# Fitting a minibinder to peptidyl-tRNA hydrolase

This site on peptidyl-tRNA hydrolase from Bacillales poses a problem of mixed chemistry. Its largely helical surface sets leucines and alanines among threonines, histidines, amides and lysines. A binder has to cover the greasy parts without leaving the polar groups cut off from both water and a partner.

The target sequence is: MTAPTRDIVQYYIVNTELGMSPGKIAAQVAHAATTMTLHCLLNDKSSHAVFQAWLNAGQKKIVLQGTEADLLRLSGEGYLSIRDAGHTEIPSGSLTVVVLPPADKEELRQVVGSFKLL

The starting minibinder, 65 residues long, is: DDEELYFEALQEITDNFAAGLEVYGGEEDPEEFAEESAYIVYEATGNEDLYEFFLSLFREIVENY

Predicted complex (target, then binder):
């Protein structure tokens, strides 16, 4: 058994077309992070190992810019998505964040390589 | 084992809330953020006991913030 040698990260794609304030973005990313944690914990044992590796690697979260179309496409591919509950400054049910499960950063390049940092 | 991972996940969820609260609470209602955060747990788990546990925990954090 070796120490992790990979850069295990979580990517968050934020819908920049919604015009969310920095505080709202932070809140929606926090919701996405909690949802992802629960999914990793509750859905299968293989997710436990990757999530633990992410914890040990320093819990790196990378936030990227996306369009509504980008988020809809990723959501349709099965990635977890957050919709706003309607208690905030944007319309209820707005698709605010898509979060990718923890994985090796190099393996995610083909999914997120075209997105810019937020 | 699973218990250790579960405890670490609880810490991660708590840390996510605290980080969001620092920015969000400066601009909007922290109690509303606590309620939304607990509801996310309910949506992900379907578990009302977990919802109430996290709601109480988040409210304590808001009170001491």
């Amino acid at each position: 058994m070796t120490a992790p040698t990979r850069d295990i990260v979580q990517y968050y794609i934020v819908n920049t077309e919604l015009g969310m304030s920095p505080g709202k973005i932070a809140a929606q990313v926090a919701h996405a992070a909690t949802t992802m944690t629960l999914h990793c914990l509750l859905n299968d044992k293989s997710s436990h190992a990757v999530f633990q590796a992410w914890l040990n690697a320093g819990q790196k979260k990378i936030v990227l810019q996306g369009t509504e179309a980008d988020l809809l496409r990723l959501s349709g591919e099965g990635y977890l998505s957050i919709r706003d509950a309607g208690h905030t400054e944007i319309p209820s049910g707005s698709l605010t964040v898509v979060v990718l499960p923890p994985a090796d950063k190099e393996e995610l390049r083909q999914v997120v390589g075209s997105f810019k940092l937020l | 084992d699973d218990e250790e991972l579960y405890f670490e996940a609880l810490q991660e969820i708590t840390d996510n809330f605290a980080a969001g609260l620092e920015v969000y609470g400066g601009e909007e209602d922290p109690e509303e953020f606590a309620e939304e955060s607990a509801y996310i747990v309910y949506e992900a788990t379907g578990n009302e006991d977990l919802y109430e546990f996290f709601l109480s925990l988040f409210r304590e954090i808001v009170e001491n913030y």

All structures here, and all verdicts on whether binding rises, falls or holds, are computed rather than measured. Each mutant makes its edits to the binder and is compared with the running best from which it is built.

## 1. D2E+E8R

In the binder's first helix, D2 grazes target K45 and H48, while E8 hydrogen-bonds to target Q52 and rests on L55. Suppose someone claims that D2E+E8R binds better than the starting design. Would you agree or disagree?

Agree: it is predicted to bind better, and becomes the running best. E2 forms a salt bridge with target K45. R8 still rests on target L55 and hydrogen-bonds to its backbone and to N56. Longer reach plausibly helps at both positions, though neither edit is tested alone.

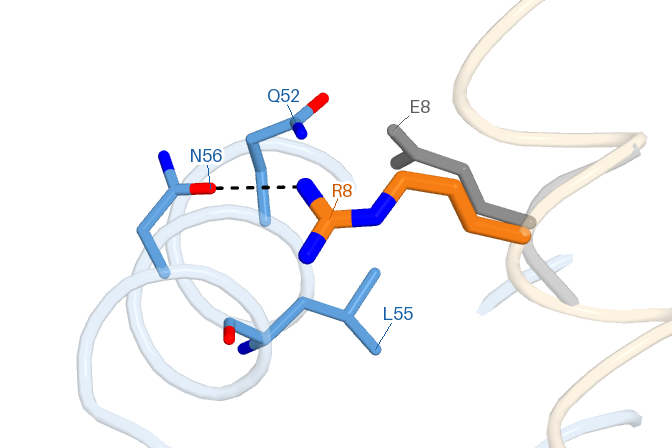
E8R beside target Q52, L55 and N56, with the old side chain gray, the new one orange and target residues blue. Here and below, any dashes link polar atoms that lie close in one sampled model; the text goes by what most predictions agree on, which may be fewer bonds.

## 2. R8K+F33L

Binder R8 holds target L55 and N56, and F33, in the second helix, lies against target A27 and H31. Would you keep or toss R8K+F33L?

Toss it, because predicted binding worsens. K8 retains the bond to target N56 but loses the backbone bond, and L33 makes no lasting contact. Leucine may be too short to replace the ring, although the lysine could share the blame.

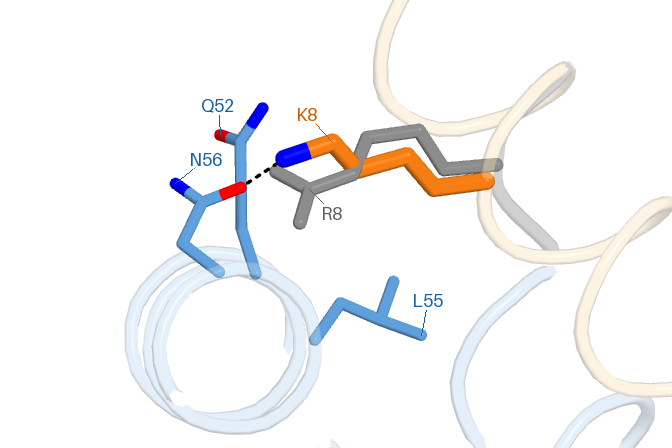
R8K beside target Q52, L55 and N56.

## 3. A9N+V23I

In the first helix, binder A9 sits against target L41, and binder V23 against target A26. Does A9N+V23I improve complementarity at the interface?

No, predicted binding is far worse. The binder cannot be placed reliably, so there are no new contacts to read. One possibility is that asparagine forces a larger, polar group into a tight, greasy spot.

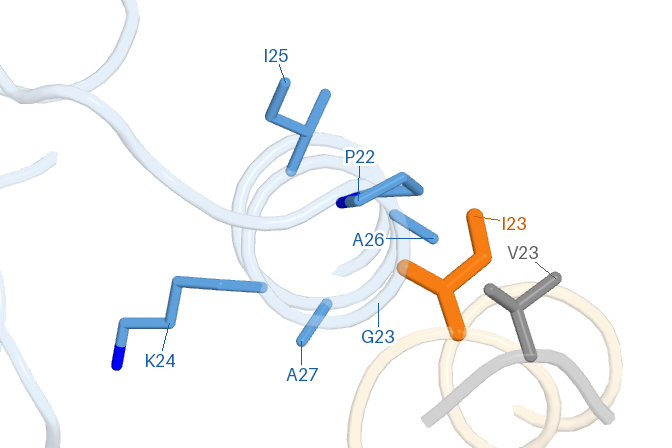
V23I, laid onto the earlier design's pose, near target G23, A26 and A27.

## 4. R8W+A9L

Binder R8 hydrogen-bonds to target N56 and the L55 backbone, while its neighbor A9 meets target L41. Does R8W+A9L weaken or strengthen binding?

It greatly weakens predicted binding, and no trustworthy arrangement emerges. Tryptophan cannot reproduce arginine's hydrogen bonding. Leucine is greasy, so if position 9 is at fault both here and with asparagine, size is the likelier shared problem.

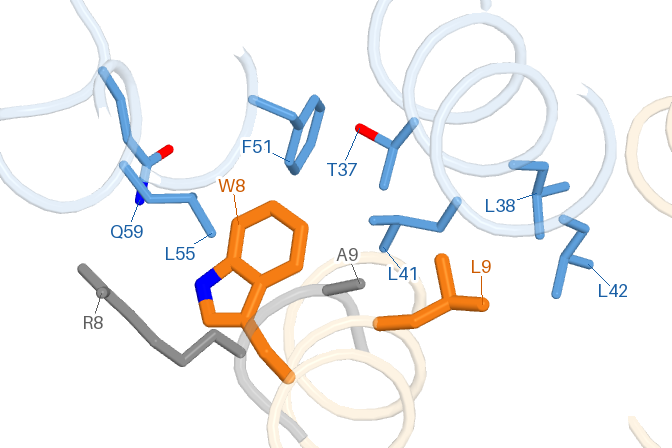
R8W+A9L near target L41, F51 and L55.

## 5. A9T+I13E+T45S

Binder A9 touches target L41, and binder I13 nestles among target T34, T37 and L38. In the second helix, T45 skims target L38 and L42. Is A9T+I13E+T45S worth synthesizing if you want tighter binding?

No, it is expected to bind far worse, and its placement is uncertain. Burying glutamate's charge where isoleucine sat is a likely cost, and threonine may also crowd position 9.

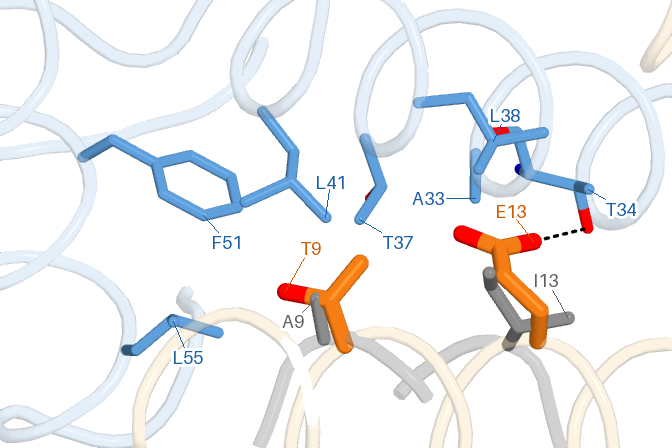
I13E+A9T near target T34, T37, L38 and L41.

## 6. E12A+E27M

Binder E12 lies on target T37 and W54, hydrogen-bonds to Q59 and forms a salt bridge with K61. In a binder loop, E27 hydrogen-bonds to target S21. Is E12A+E27M likely to reinforce the interaction?

No, predicted binding stays about the same, and the edits are dropped. A12 makes only glancing contacts, while M27 settles on target G23. Either methionine offsets the loss, or glutamate's bonds do little more than repay the cost of shedding water.

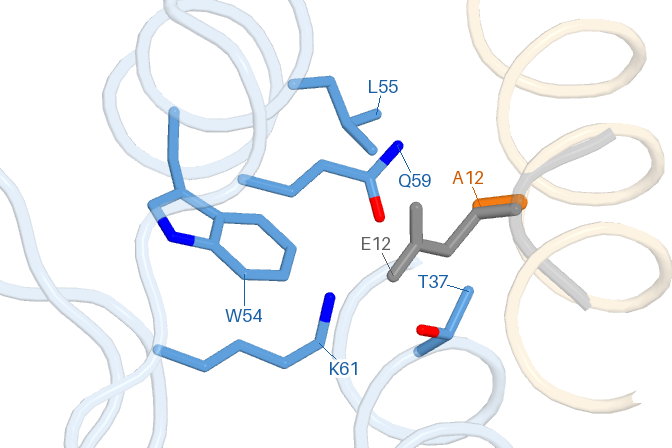
E12A beside target T37, W54, Q59 and K61.

## 7. L5K+E27V+I40V

Binder L5 is surrounded by target L41, H48, F51 and Q52. Binder E27 bonds to target S21, and I40, in the second helix, leans on target H31 and T34. Would you agree or disagree that L5K+E27V+I40V binds better than the running best?

Disagree: computed binding is far worse, with no dependable pose. The leading suspect is K5, which would bring a charge into a largely nonpolar hollow.

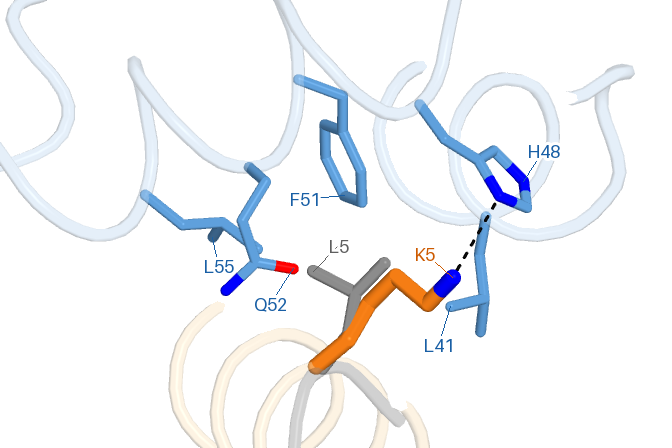
L5K among target L41, H48, F51 and Q52.

## 8. T45S+Y65F

Binder T45 only brushes target L38 and L42, and the binder's terminal Y65 has no persistent contact. As far as binding goes, is T45S+Y65F one to keep or toss?

Keep it. Predicted binding improves, making this the running best. S45 brushes the same leucines, F65 has no stable target contact, and binder E36 loses a hydrogen bond to target H31. The contacts do not explain the gain.

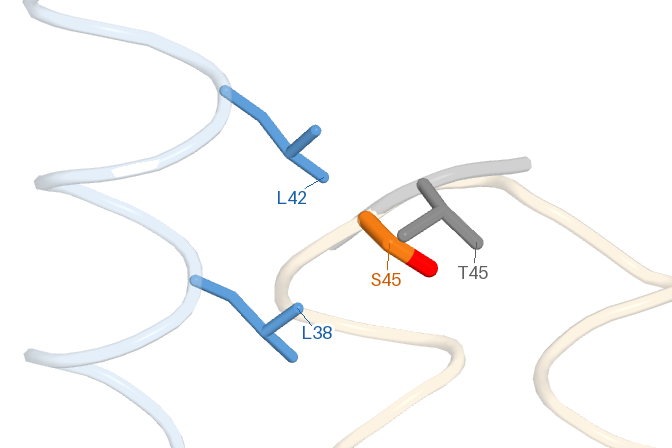
T45S beside target L38 and L42.

## 9. Y6K+V23G

In the first helix, binder Y6 covers target L41, and binder V23 meets target A26. Does Y6K+V23G make the surfaces fit better?

No, modelled binding is essentially unchanged, so the running best stands. Both new residues make only faint contact, and binder Y24 comes off target G23. These peripheral contacts appear to contribute little.

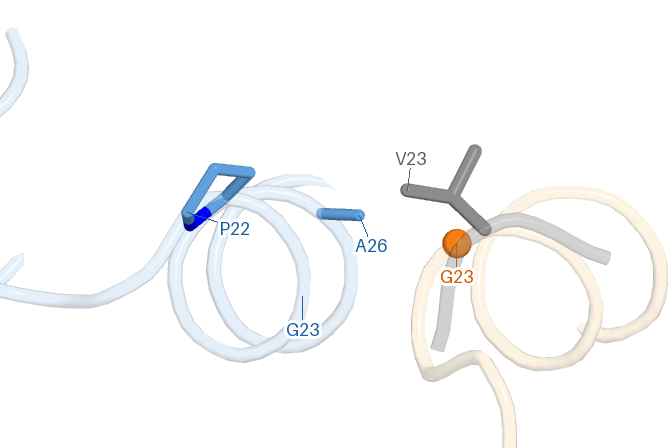
V23G near target P22, G23 and A26.

## 10. F7E+Y24A+I40V

Binder F7 has no regular partner on the target. Binder Y24 lies on target G23 and A27, and binder I40 on target H31 and T34. Does F7E+Y24A+I40V weaken or strengthen binding?

It strengthens predicted binding, and all three edits carry forward. A24 still touches target G23, V40 keeps both partners, and binder E27 now also rests on target G23. Smaller side chains may let the binder settle more comfortably, but no single edit can take the credit. The result also suggests that I40V is not the main trouble in mutant 7.

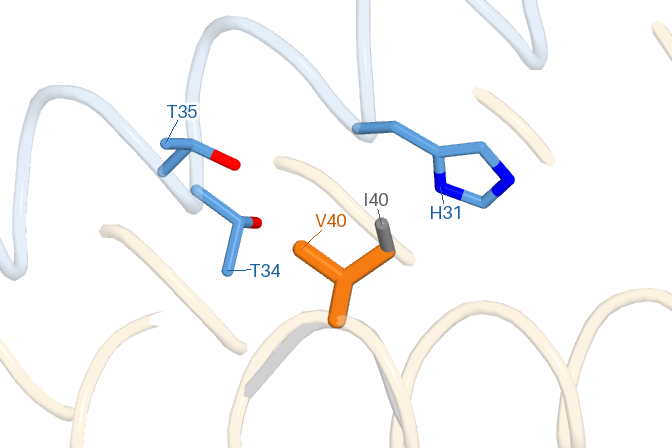
I40V beside target H31, T34 and T35.

## 11. E2A+E36K

Binder E2 pairs with target K45, while E36, in the second helix, grazes target H31 and H87. If tighter binding is your goal, is E2A+E36K worth making?

Probably not, since computed binding looks unchanged, and the edits are left behind. The salt bridge disappears, and K36 sits near the like charge of target K24. Water may screen these charges enough to blunt both changes.

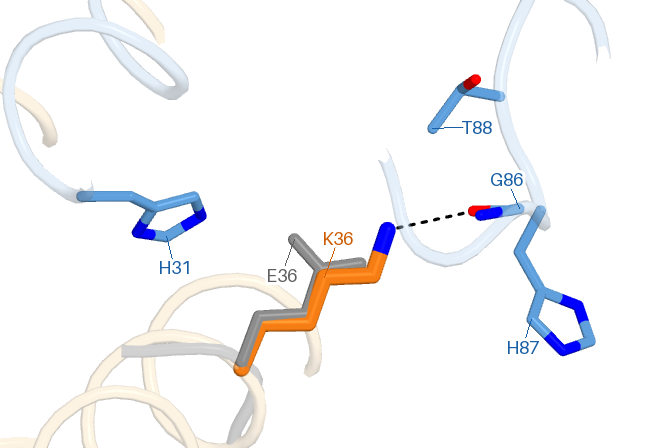
E36K near target H31 and H87.

## 12. E12K+I13V

Binder E12 bonds to target Q59 and K61, and binder I13 fills the space by target T34, T37 and L38. Is the interaction likely to be reinforced by E12K+I13V?

No, the prediction is that it is undermined. V13 keeps the same partners. K12 still bonds to target Q59 but brings a positive charge near K61, which also loses its hydrogen bond to binder N16. Since alanine is tolerated at position 12 in mutant 6, repulsion is a likelier cause than the missing salt bridge, though the smaller valine may contribute.

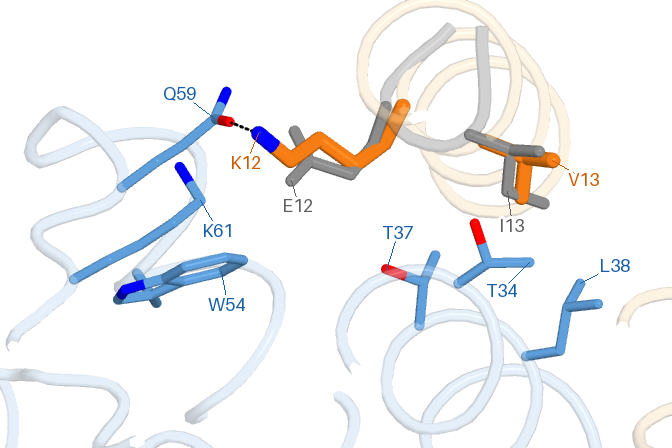
E12K+I13V near target T34, T37, L38, Q59 and K61.

## 13. S37Y+A44S

In the second helix, binder S37 lightly touches target H31, and binder A44 fits against target T35 and L38. A colleague claims that S37Y+A44S outbinds the running best. Do you agree or disagree?

Disagree, as it is predicted to bind far worse. Y37 presses on target A30, H31 and T34, hydrogen-bonding to T34 and the A30 backbone, while S44 retains only target L38. Meanwhile binder A9, E12 and N16 lose their packing against target F51, T37 and A33, respectively. The tyrosine may act as a wedge, gaining contacts locally while lifting the first helix.

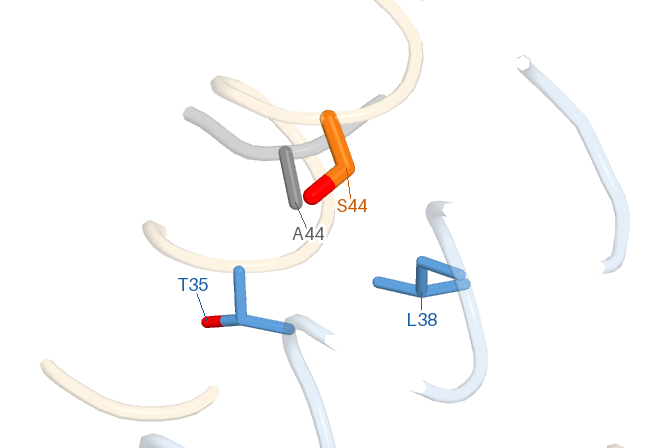
A44S beside target T35 and L38.

## 14. D29P+Y42L+D49E

Binder D29 is in a loop, Y42 in the second helix and D49 in the third, and none consistently touches the target. Do you keep or toss D29P+Y42L+D49E?

Either would do, since predicted binding is about equal, and the running best stays. The new residues remain off the interface, which probably explains the tolerance. Elsewhere, binder S45 settles on target L38, and binder E2 loses its salt bridge.

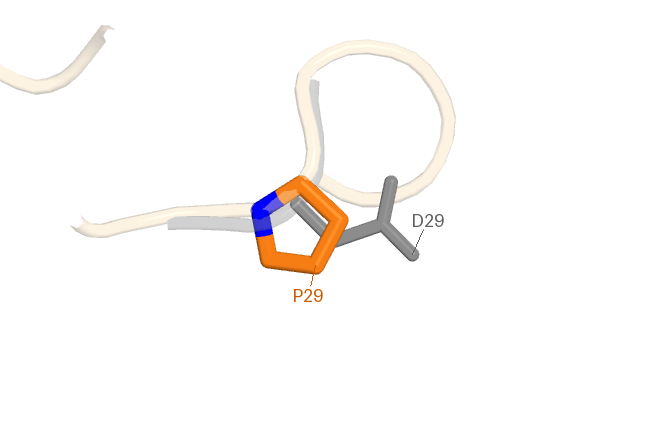
D29P, with no target residue close enough to be drawn.

## 15. R8I+F33I

Binder R8 lies along target L55 and bonds to N56, while binder F33 covers target A27 and H31. Does R8I+F33I improve complementarity?

No, modelled binding falls sharply. I8 keeps target L55 but loses the hydrogen bond, I33 has no stable contact, and several other first-helix contacts vanish. As in mutant 2, an aliphatic residue seems unable to replace the ring, but both mutants also change position 8.

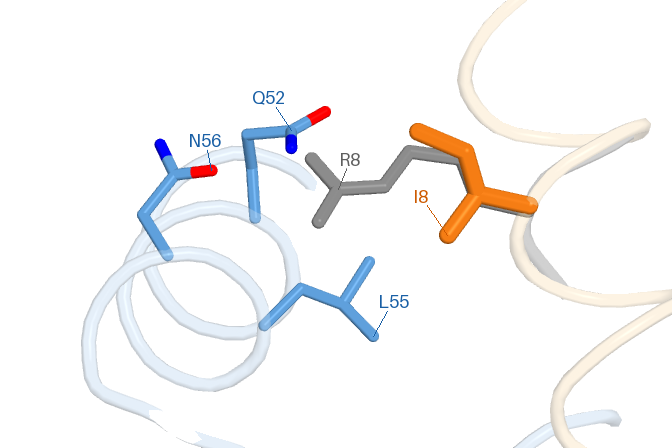
R8I beside target Q52, L55 and N56.

## 16. L5S+V23G+E36R

Binder L5 occupies the hollow of target L41, H48, F51 and Q52. Binder V23 meets target A26, and binder E36 skims target H31 and H87. Does L5S+V23G+E36R weaken or strengthen binding?

It weakens predicted binding greatly. S5 offers only a hydrogen bond to target Q52, the new glycine makes faint contact, and R36 leans on target H31. V23G and a positive charge at position 36 are each tolerated in earlier mutants, so the emptied hollow is the likeliest cause.

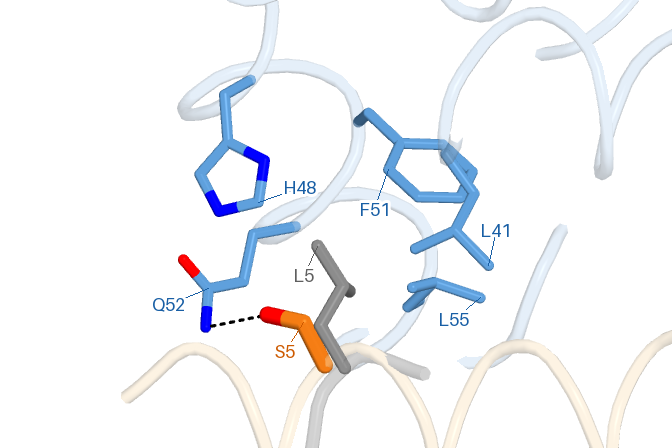
L5S among target L41, H48, F51 and Q52.

## 17. R8N+E12H+E28N

Binder R8 engages target L55 and N56, binder E12 bonds to target Q59 and K61, and the binder's loop residue E28 rests on target K24. Would you synthesize R8N+E12H+E28N for tighter binding?

No, it is expected to bind far worse. N8 scarcely reaches target Q52 and L55. H12 keeps the bond to target Q59 and lies against its neighbors, but has no salt bridge, and N28 bonds to the backbone of target G23. Losing arginine's reach may matter, as may removing two negative charges near target lysines.

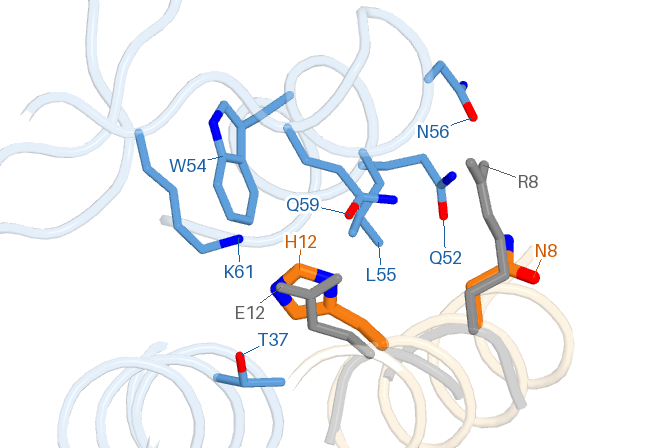
E12H+R8N near target W54, L55, N56, Q59 and K61.

## 18. I13Y+A24S+F33A

Binder I13 sits among target T34, T37 and L38, binder A24 touches target G23, and binder F33 lies on target A27 and H31. Is I13Y+A24S+F33A likely to reinforce the interaction?

No, it is predicted to undermine it severely, leaving no credible pose. Tyrosine may overfill one space while alanine empties another.

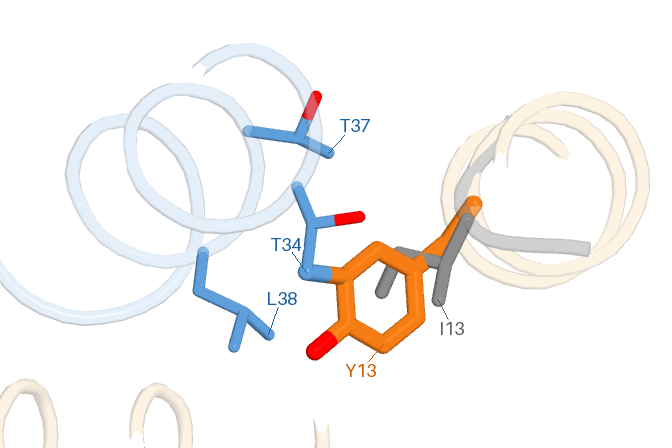
I13Y beside target T34, T37 and L38.

## What this target wants

The best design overall is mutant 10, which carries D2E+F7E+E8R+Y24A+I40V+T45S+Y65F. It is predicted to bind far better than the start, with a confidently modelled interface.

Its sequence is: DEEELYERALQEITDNFAAGLEVAGGEEDPEEFAEESAYVVYEASGNEDLYEFFLSLFREIVENF

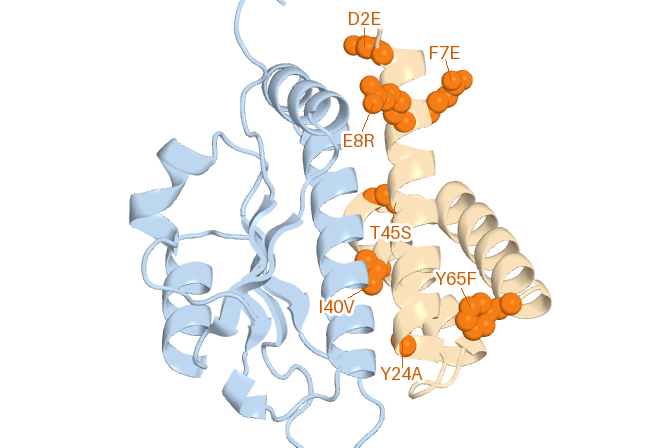
The final complex, with the target pale blue, the binder pale orange and side chains that differ from the start as orange spheres.

Because the edits come in groups, preferences at single positions are inferences. The predictions favor nonpolar side chains of closely matched size along the binder's first helix: leucine at 5 for the hollow by target L41 and F51, alanine at 9, and isoleucine at 13 against target T34, T37 and L38. On the second helix, they favor phenylalanine at 33 over target A27 and H31, with compact residues at 37, 40 and 44.

Around this core, they favor arginine at 8 reaching target L55 and N56, and partners such as binder E12 and N16 for target K61, although alanine at 12 can be tolerated. Binder positions 2, 6, 23 and 36 look forgiving.

The predictions argue against charged or small polar residues in the greasy spots, added bulk at binder positions 9, 13 and 37, loss of the ring at 33, and a positive charge facing target K61.